Scientist: The target is an archaeal ACT domain-containing protein: MIQIDVEIRNRPGELGKLAQVLGEAGVNIGHISAQAGKTRAYVSLIVDQTATARSALKAAGYAAAQRTVLIVRLKDKPAALGELARRLGDAGVNIDSVVHLETAGGFAQLAIGVDDLAKARGLV

The starting design is a 74-residue minibinder: SEEEELLEAYLNRAKSLHEAGLAYVSRGELRKAERALERSLSVLREAAARGFDVSFQYELHEVMFNNVRRRIAS

Backbone model:
Amino acid sequence: MIQIDVEIRNRPGELGKLAQVLGEAGVNIGHISAQAGKTRAYVSLIVDQTATARSALKAAGYAAAQRTVLIVRLKDKPAALGELARRLGDAGVNIDSVVHLETAGGFAQLAIGVDDLAKARGLV
Amino acid sequence: SEEEELLEAYLNRAKSLHEAGLAYVSRGELRKAERALERSLSVLREAAARGFDVSFQYELHEVMFNNVRRRIAS
């Protein structure tokens, strides 16, 4: 699965502008999460048309990066993510992003960004 | 403090509703998603009416709400 990461200003209306660029390009947002700092906000997107989204964002002047993320299903318990993180860390795999996609049937589904996707797939 | 706890309660409820909305989107249940997302915005409006600055969260949740409504209307 492809995730797009975009850095924007943390100012009123900047999230709306980002969404409008995608909507005008005909791109549907399947998932969005964002973290706000003092002056910057960091947005993570999963969309239905990744190449179209990247082109539209570039044309609008955004700095966007894409990455392949690993989809995992974990028991919806406090320790489940920590246990996975420990297993990956013991194998030398770094987790650099976690996006919660949904919780259903006692399981949480997450998109995780890792520095060694091939190794991580064998450990989840 | 009581005010910090109240704000956290608003944010947690709005986040739960937003996440429920995202789950409905992933399943293609757009009308259910719309209702959950609208309720998340209503919670944030209530927090704003009490004087809390939730404008970033409101804008974030509003992005998905508008996206879902557009998909329903198409």
């Amino acid at each position: 699965m492809i995730q797009i990461d975009v850095e924007i200003r943390n100012r009123p209306g900047e999230l709306g502008k980002l969404a409008q660029v995608l909507g005008e390009a005909g791109v549907n947002i399947g998932h969005i999460s964002a973290q706000a700092g003092k002056t910057r906000a960091y947005v993570s997107l999963i969309v239905d048309q990744t190449a179209t989204a990247r082109s539209a964002l570039k044309a609008a002047g955004y700095a966007a990066a894409q990455r392949t993320v690993l989809i995992v299903r974990l028991k919806d318990k406090p320790a489940a993510l920590g246990e996975l993180a420990r297993r990956l860390g013991d194998a030398g795999v770094n987790i650099d992003s976690v996006v919660h996609l949904e919780t259903a049937g006692g399981f949480a589904q997450l998109a995780i960004g890792v520095d060694d996707l091939a190794k991580a797939r064998g450990l989840v | 403090s009581e005010e910090e706890e109240l704000l956290e309660a608003y944010l947690n409820r709005a986040k739960s509703l937003h996440e429920a909305g995202l789950a409905y989107v992933s399943r293609g249940e757009l009308r259910k998603a719309e209702r959950a997302l609208e309720r998340s915005l209503s919670v944030l409006r209530e927090a704003a009416a009490r004087g809390f600055d939730v404008s970033f969260q409101y804008e974030l949740h509003e992005v998905m709400f508008n996206n879902v409504r557009r998909r329903i209307a198409s």

How does it sit?

Colleague: Mainly on its third helix. Binder F56, L60, V63 and M64 cover a hydrophobic patch formed by target L15, A19, I29, I32, A34, A36 and A41. Binder E59 and N67 hydrogen-bond to the target's backbone, and R71 meets target N28. From the first helix, L22 lies against target H31 and S26 hydrogen-bonds to target E102. All structures and binding outcomes here are computed, not measured.

Scientist: What does the first trial, S26N, R27K and M64Q, do?

Colleague: It underperforms the start in silico, with no reliable placement on the target. The changes affect both the contact with target E102 and methionine's fit against target I29 and I32, so the cause is unresolved.

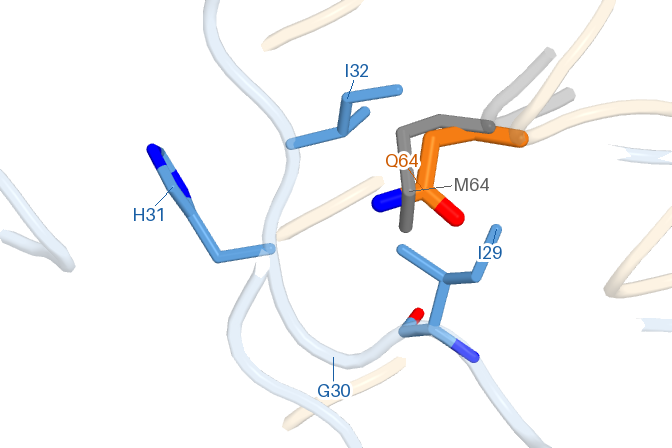
M64Q beside target I29 to I32, with the old side chain gray, the new one orange and target residues blue. Here and below, any dashes link polar atoms that lie close in one sampled model; the description keeps to bonds found in a majority of the models.

Scientist: And L22S?

Colleague: It far outperforms the start in silico and becomes the baseline. Leucine rested on target H31, while serine only grazes G30 and H31. Binder H18 now reaches target I32, and binder A23 reaches E102. Perhaps leucine's branched, nonpolar shape kept the first helix from settling.

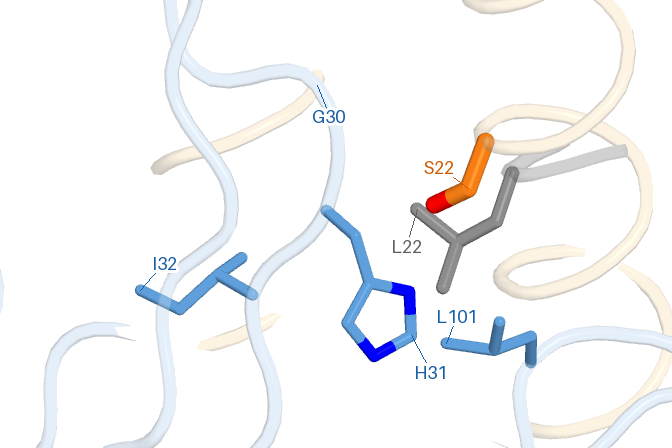
L22S with target G30, H31, I32 and L101.

Scientist: What about E59K?

Colleague: In silico, it underperforms the baseline by a wide margin. Glutamate hydrogen-bonds to the backbone of target G13, L15 and G16, where a helix begins. Lysine only touches L15, and a new bond from binder S22 to target H31 doesn't compensate. A helix's first turn exposes NH groups, which probably welcome a carboxylate and disfavor a positive charge.

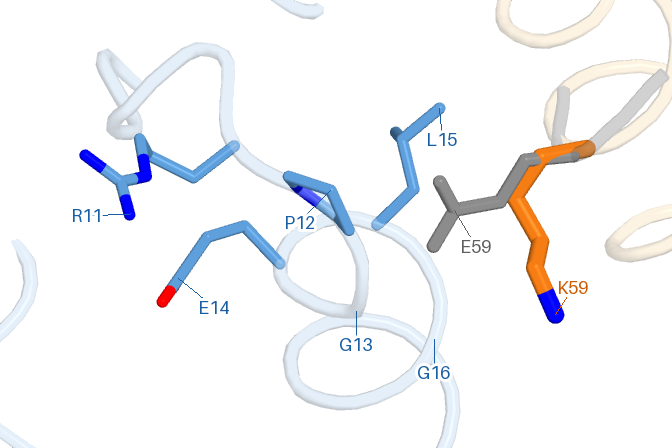
E59K beside target R11 to G16.

Scientist: How does S26A fare?

Colleague: It ties with the baseline in silico, so serine stays. S26 no longer holds target E102 in this design, and alanine finds no lasting partner either.

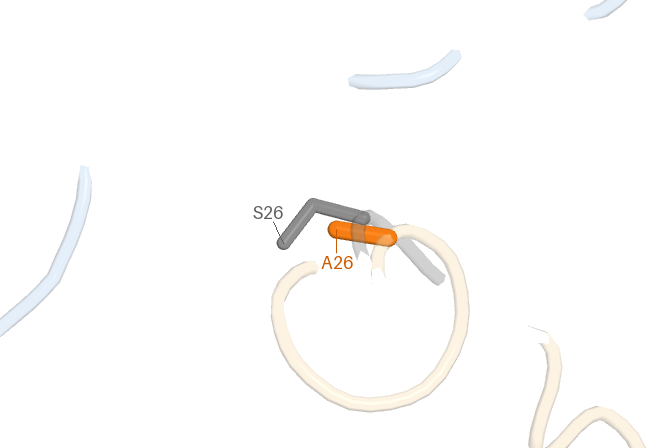
S26A, with no target residue close enough to draw.

Scientist: Next is N67Y.

Colleague: That underperforms heavily in silico. Asparagine lies against target I29 and hydrogen-bonds to its backbone, whereas the tyrosine variant has no dependable binding mode. The ring is probably too large to replace that short amide.

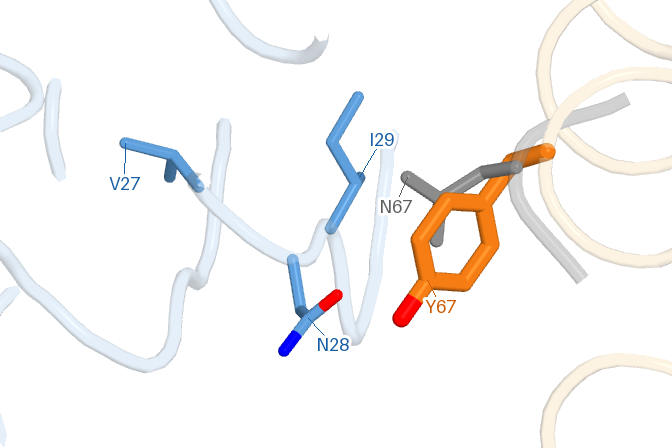
N67Y with target V27, N28 and I29.

Scientist: What happens with F56I, E59I and N67F together?

Colleague: The trial greatly underperforms in silico, and the complex is uncertain. It removes the ring over target L15 and both side chains that bond to the target's backbone. Nonpolar replacements cannot supply those bonds, though the blame can't be divided.

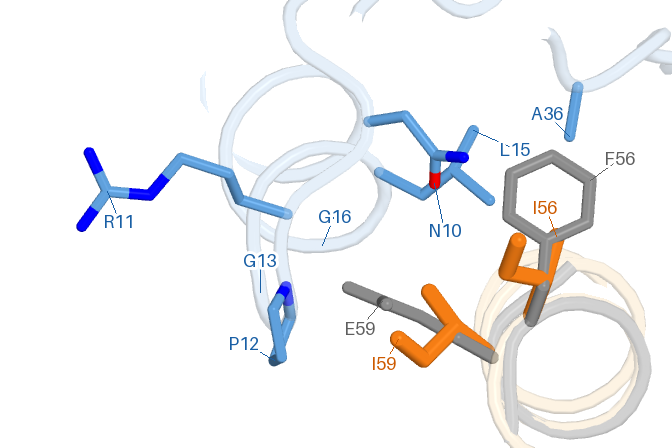
E59I and F56I laid onto the earlier design's pose, near target G13, L15, G16 and A36.

Scientist: And A23L?

Colleague: The baseline outperforms it in silico. Leucine touches target E102 just as alanine does, and binder S22 gains a hydrogen bond to target H31. The contacts don't explain the loss, though extra hydrophobic bulk may sit poorly beside a carboxylate.

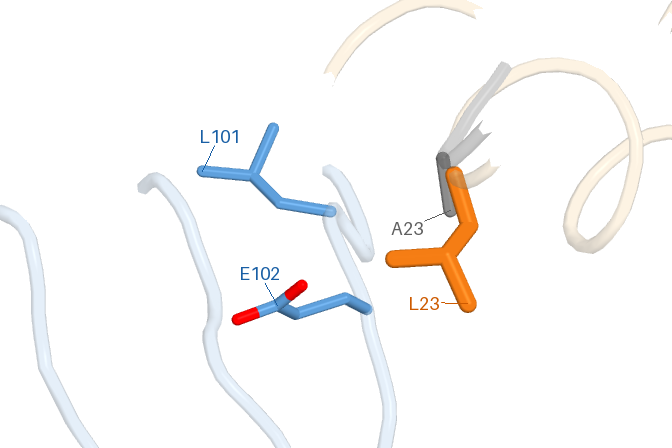
A23L with target L101 and E102.

Scientist: What does M64S do?

Colleague: It underperforms in silico. Methionine spans target I29, G30 and I32, while serine just brushes I32. A short polar side chain likely leaves that hydrophobic surface poorly covered.

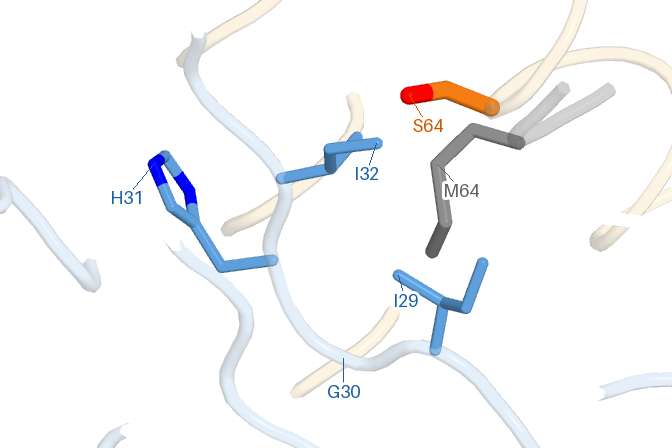
M64S beside target I29 to I32.

Scientist: How about S22Q, V25I and R71Q?

Colleague: Together they outperform the baseline in silico, and all are carried forward. Q22 lies against target H31 and hydrogen-bonds to it and to the backbone of I32. Binder I25 skims target I29 and G30 as valine did, and binder Q71 keeps arginine's contact with N28. Binder H18 and V63 loosen from target I32, and binder L60 from S33. Q22's new bonds are a plausible source of the gain, but no trial isolates them.

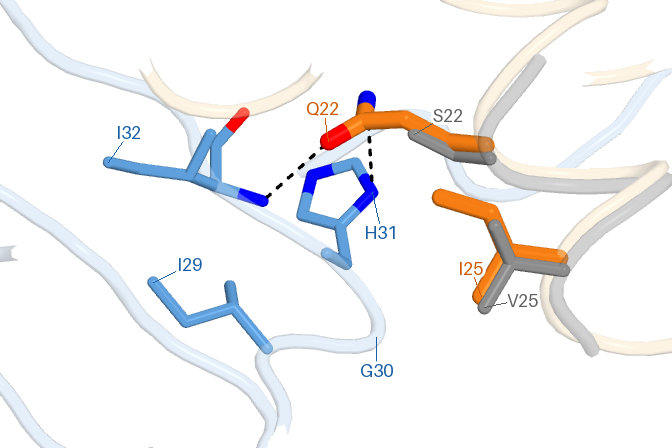
S22Q and V25I beside target I29 to I32.

Scientist: Then Q71E?

Colleague: In silico, it badly underperforms the new baseline. Glutamine rests against target N28, but glutamate hardly reaches it, and binder E59 loses a backbone bond to target E14. The side chains are similar in size and arginine also kept this contact, so negative charge is the likely problem.

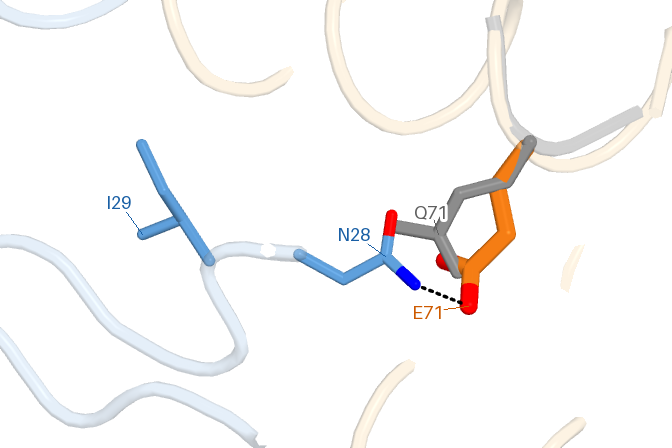
Q71E with target N28 and I29.

Scientist: What comes of F56L?

Colleague: It underperforms sharply in silico. Phenylalanine covers target L15, A34, A36 and A41, and with leucine the binder has no trustworthy placement. Those small alanines seem to leave a space that the ring fills and a smaller side chain cannot.

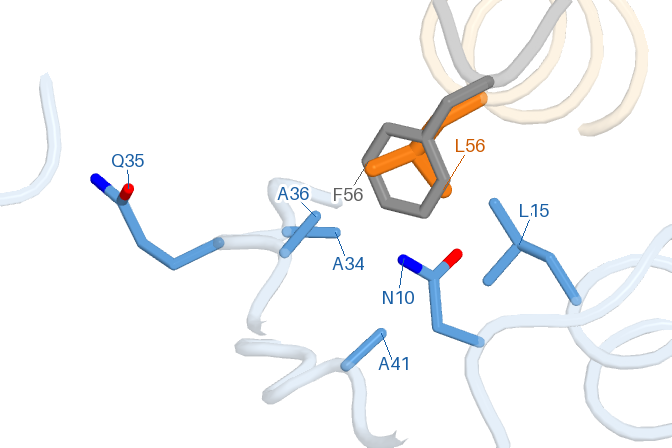
F56L with target N10, L15, A34, Q35, A36 and A41.

Scientist: And R27A?

Colleague: The baseline far outperforms it in silico. In the baseline, R27 forms a salt bridge with target E102, which alanine cannot make. Binder A23 also loses E102, while binder E19 moves against it. Removing the charge pair probably costs the first helix an anchor.

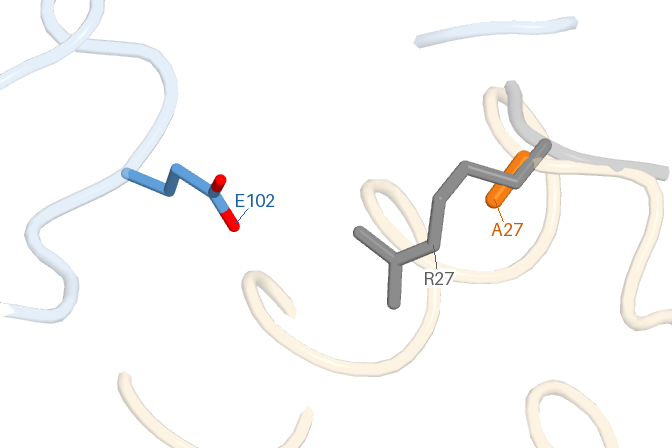
R27A with target E102.

Scientist: What about E19N, E59K and Q71Y?

Colleague: This trial underperforms severely in silico, with no credible docking. At stake are binder E19's hydrogen bond to target H100, binder E59's backbone bonds and binder Q71's contact with N28. E59K was costly alone and may be enough to explain it.

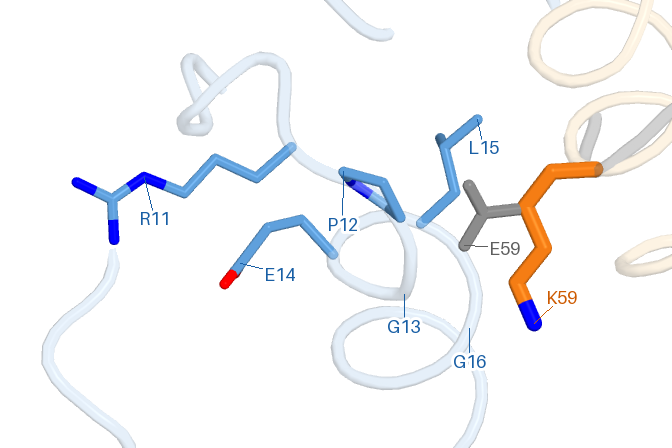
E59K laid onto the earlier design's pose, beside target R11 to G16.

Scientist: How do Q22Y, F56Y and M64A fare?

Colleague: They greatly underperform in silico, leaving the binder's position unclear. Y22 gives up the amide that bonded to target H31 and I32, Y56 brings a hydroxyl to a nonpolar patch, and A64 offers less to target I29 and I32. Any of these could contribute.

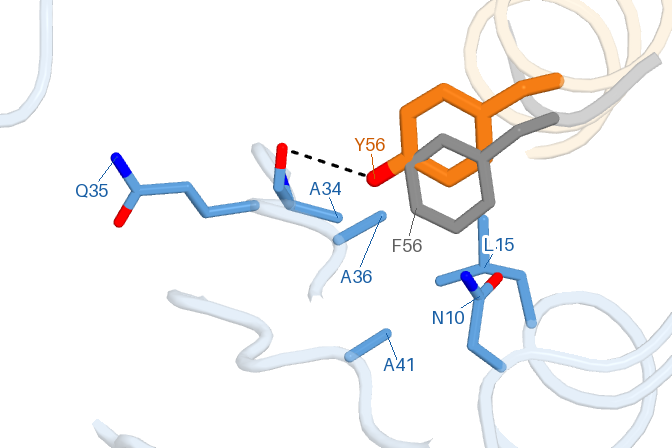
F56Y with target N10, L15, A34, Q35, A36 and A41.

Scientist: Next are H18V, A23M and R27K.

Colleague: In silico, the variant underperforms by a long way. V18 loses histidine's faint contact with target I32, M23 meets E102 less well than alanine, and K27 fails to keep the salt bridge. Positive charge alone may not replace arginine's reach and geometry, although the other changes cloud that reading.

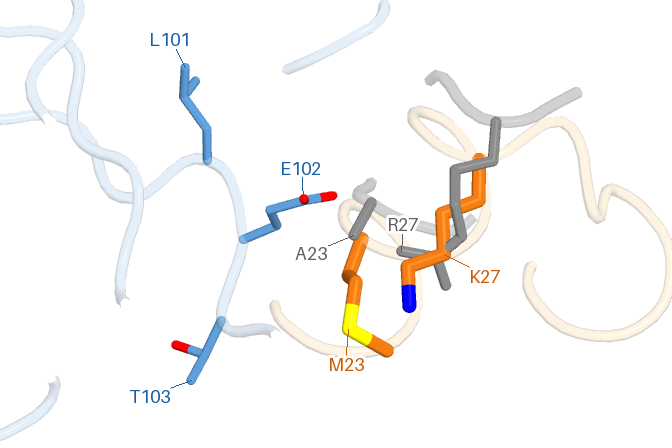
A23M and R27K with target L101, E102 and T103.

Scientist: And E19N, S42A and E59A?

Colleague: They underperform markedly in silico, and no convincing complex emerges. Binder S42 had no regular target partner, but binder E19 bonded to H100 and binder E59 to the backbone from G13 to G16. Losing E59's carboxylate fits the earlier results, without proving it responsible here.

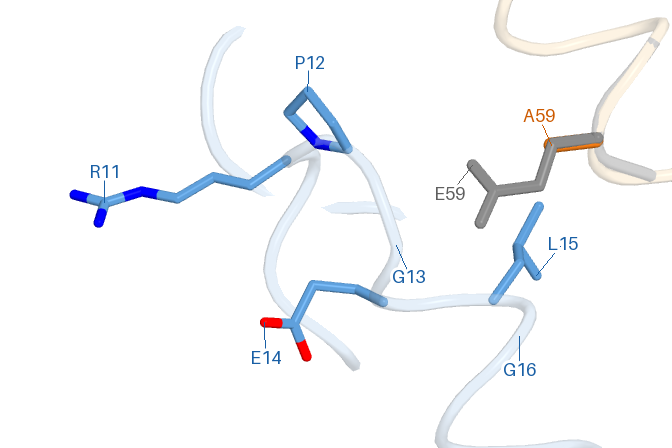
E59A beside target R11 to G16.

Scientist: What does H18F do?

Colleague: It outperforms the baseline in silico and is kept. Both rings make only glancing contact with target I32, so the contacts don't explain the gain. A more hydrophobic ring may simply suit that neighborhood.

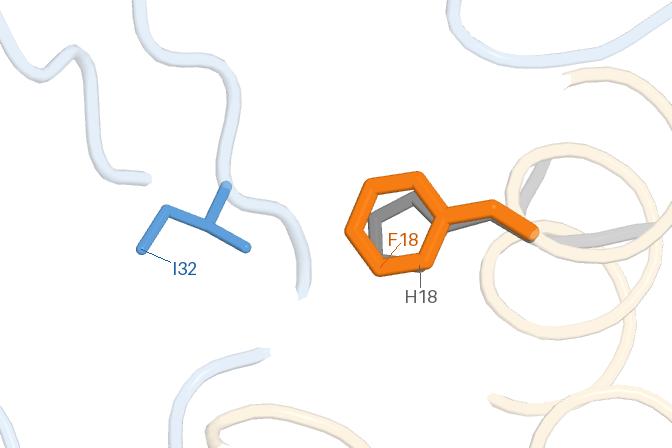
H18F with target I32.

Scientist: Which design is best overall?

Colleague: That one, which far outperforms the start in silico and has a confidently predicted interface. It carries H18F, L22Q, V25I and R71Q: SEEEELLEAYLNRAKSLFEAGQAYISRGELRKAERALERSLSVLREAAARGFDVSFQYELHEVMFNNVRRQIAS

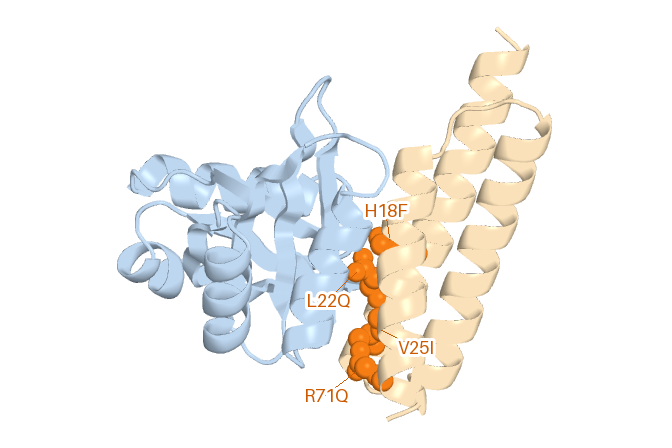
The final complex, with the target pale blue, the binder pale orange and side chains that differ from the start as orange spheres.

Scientist: So what does this target want from a binder?

Colleague: The predictions favor a hydrophobic center with well-placed polar anchors. Binder F56, L60, V63 and M64 cover the patch around target L15 and I32, with a ring preferred at 56 and a long nonpolar side chain at 64. Binder E59 caps the target helix near G13 to G16, N67 bonds to the backbone of target I29, and R27 pairs with target E102. Around these, the predictions favor serine or glutamine at 22, alanine at 23, phenylalanine at 18 and glutamine at 71. They argue against shrinking 56, 64 or 27, putting positive charge at 59 or negative charge at 71, and adding bulk at 67 or 23.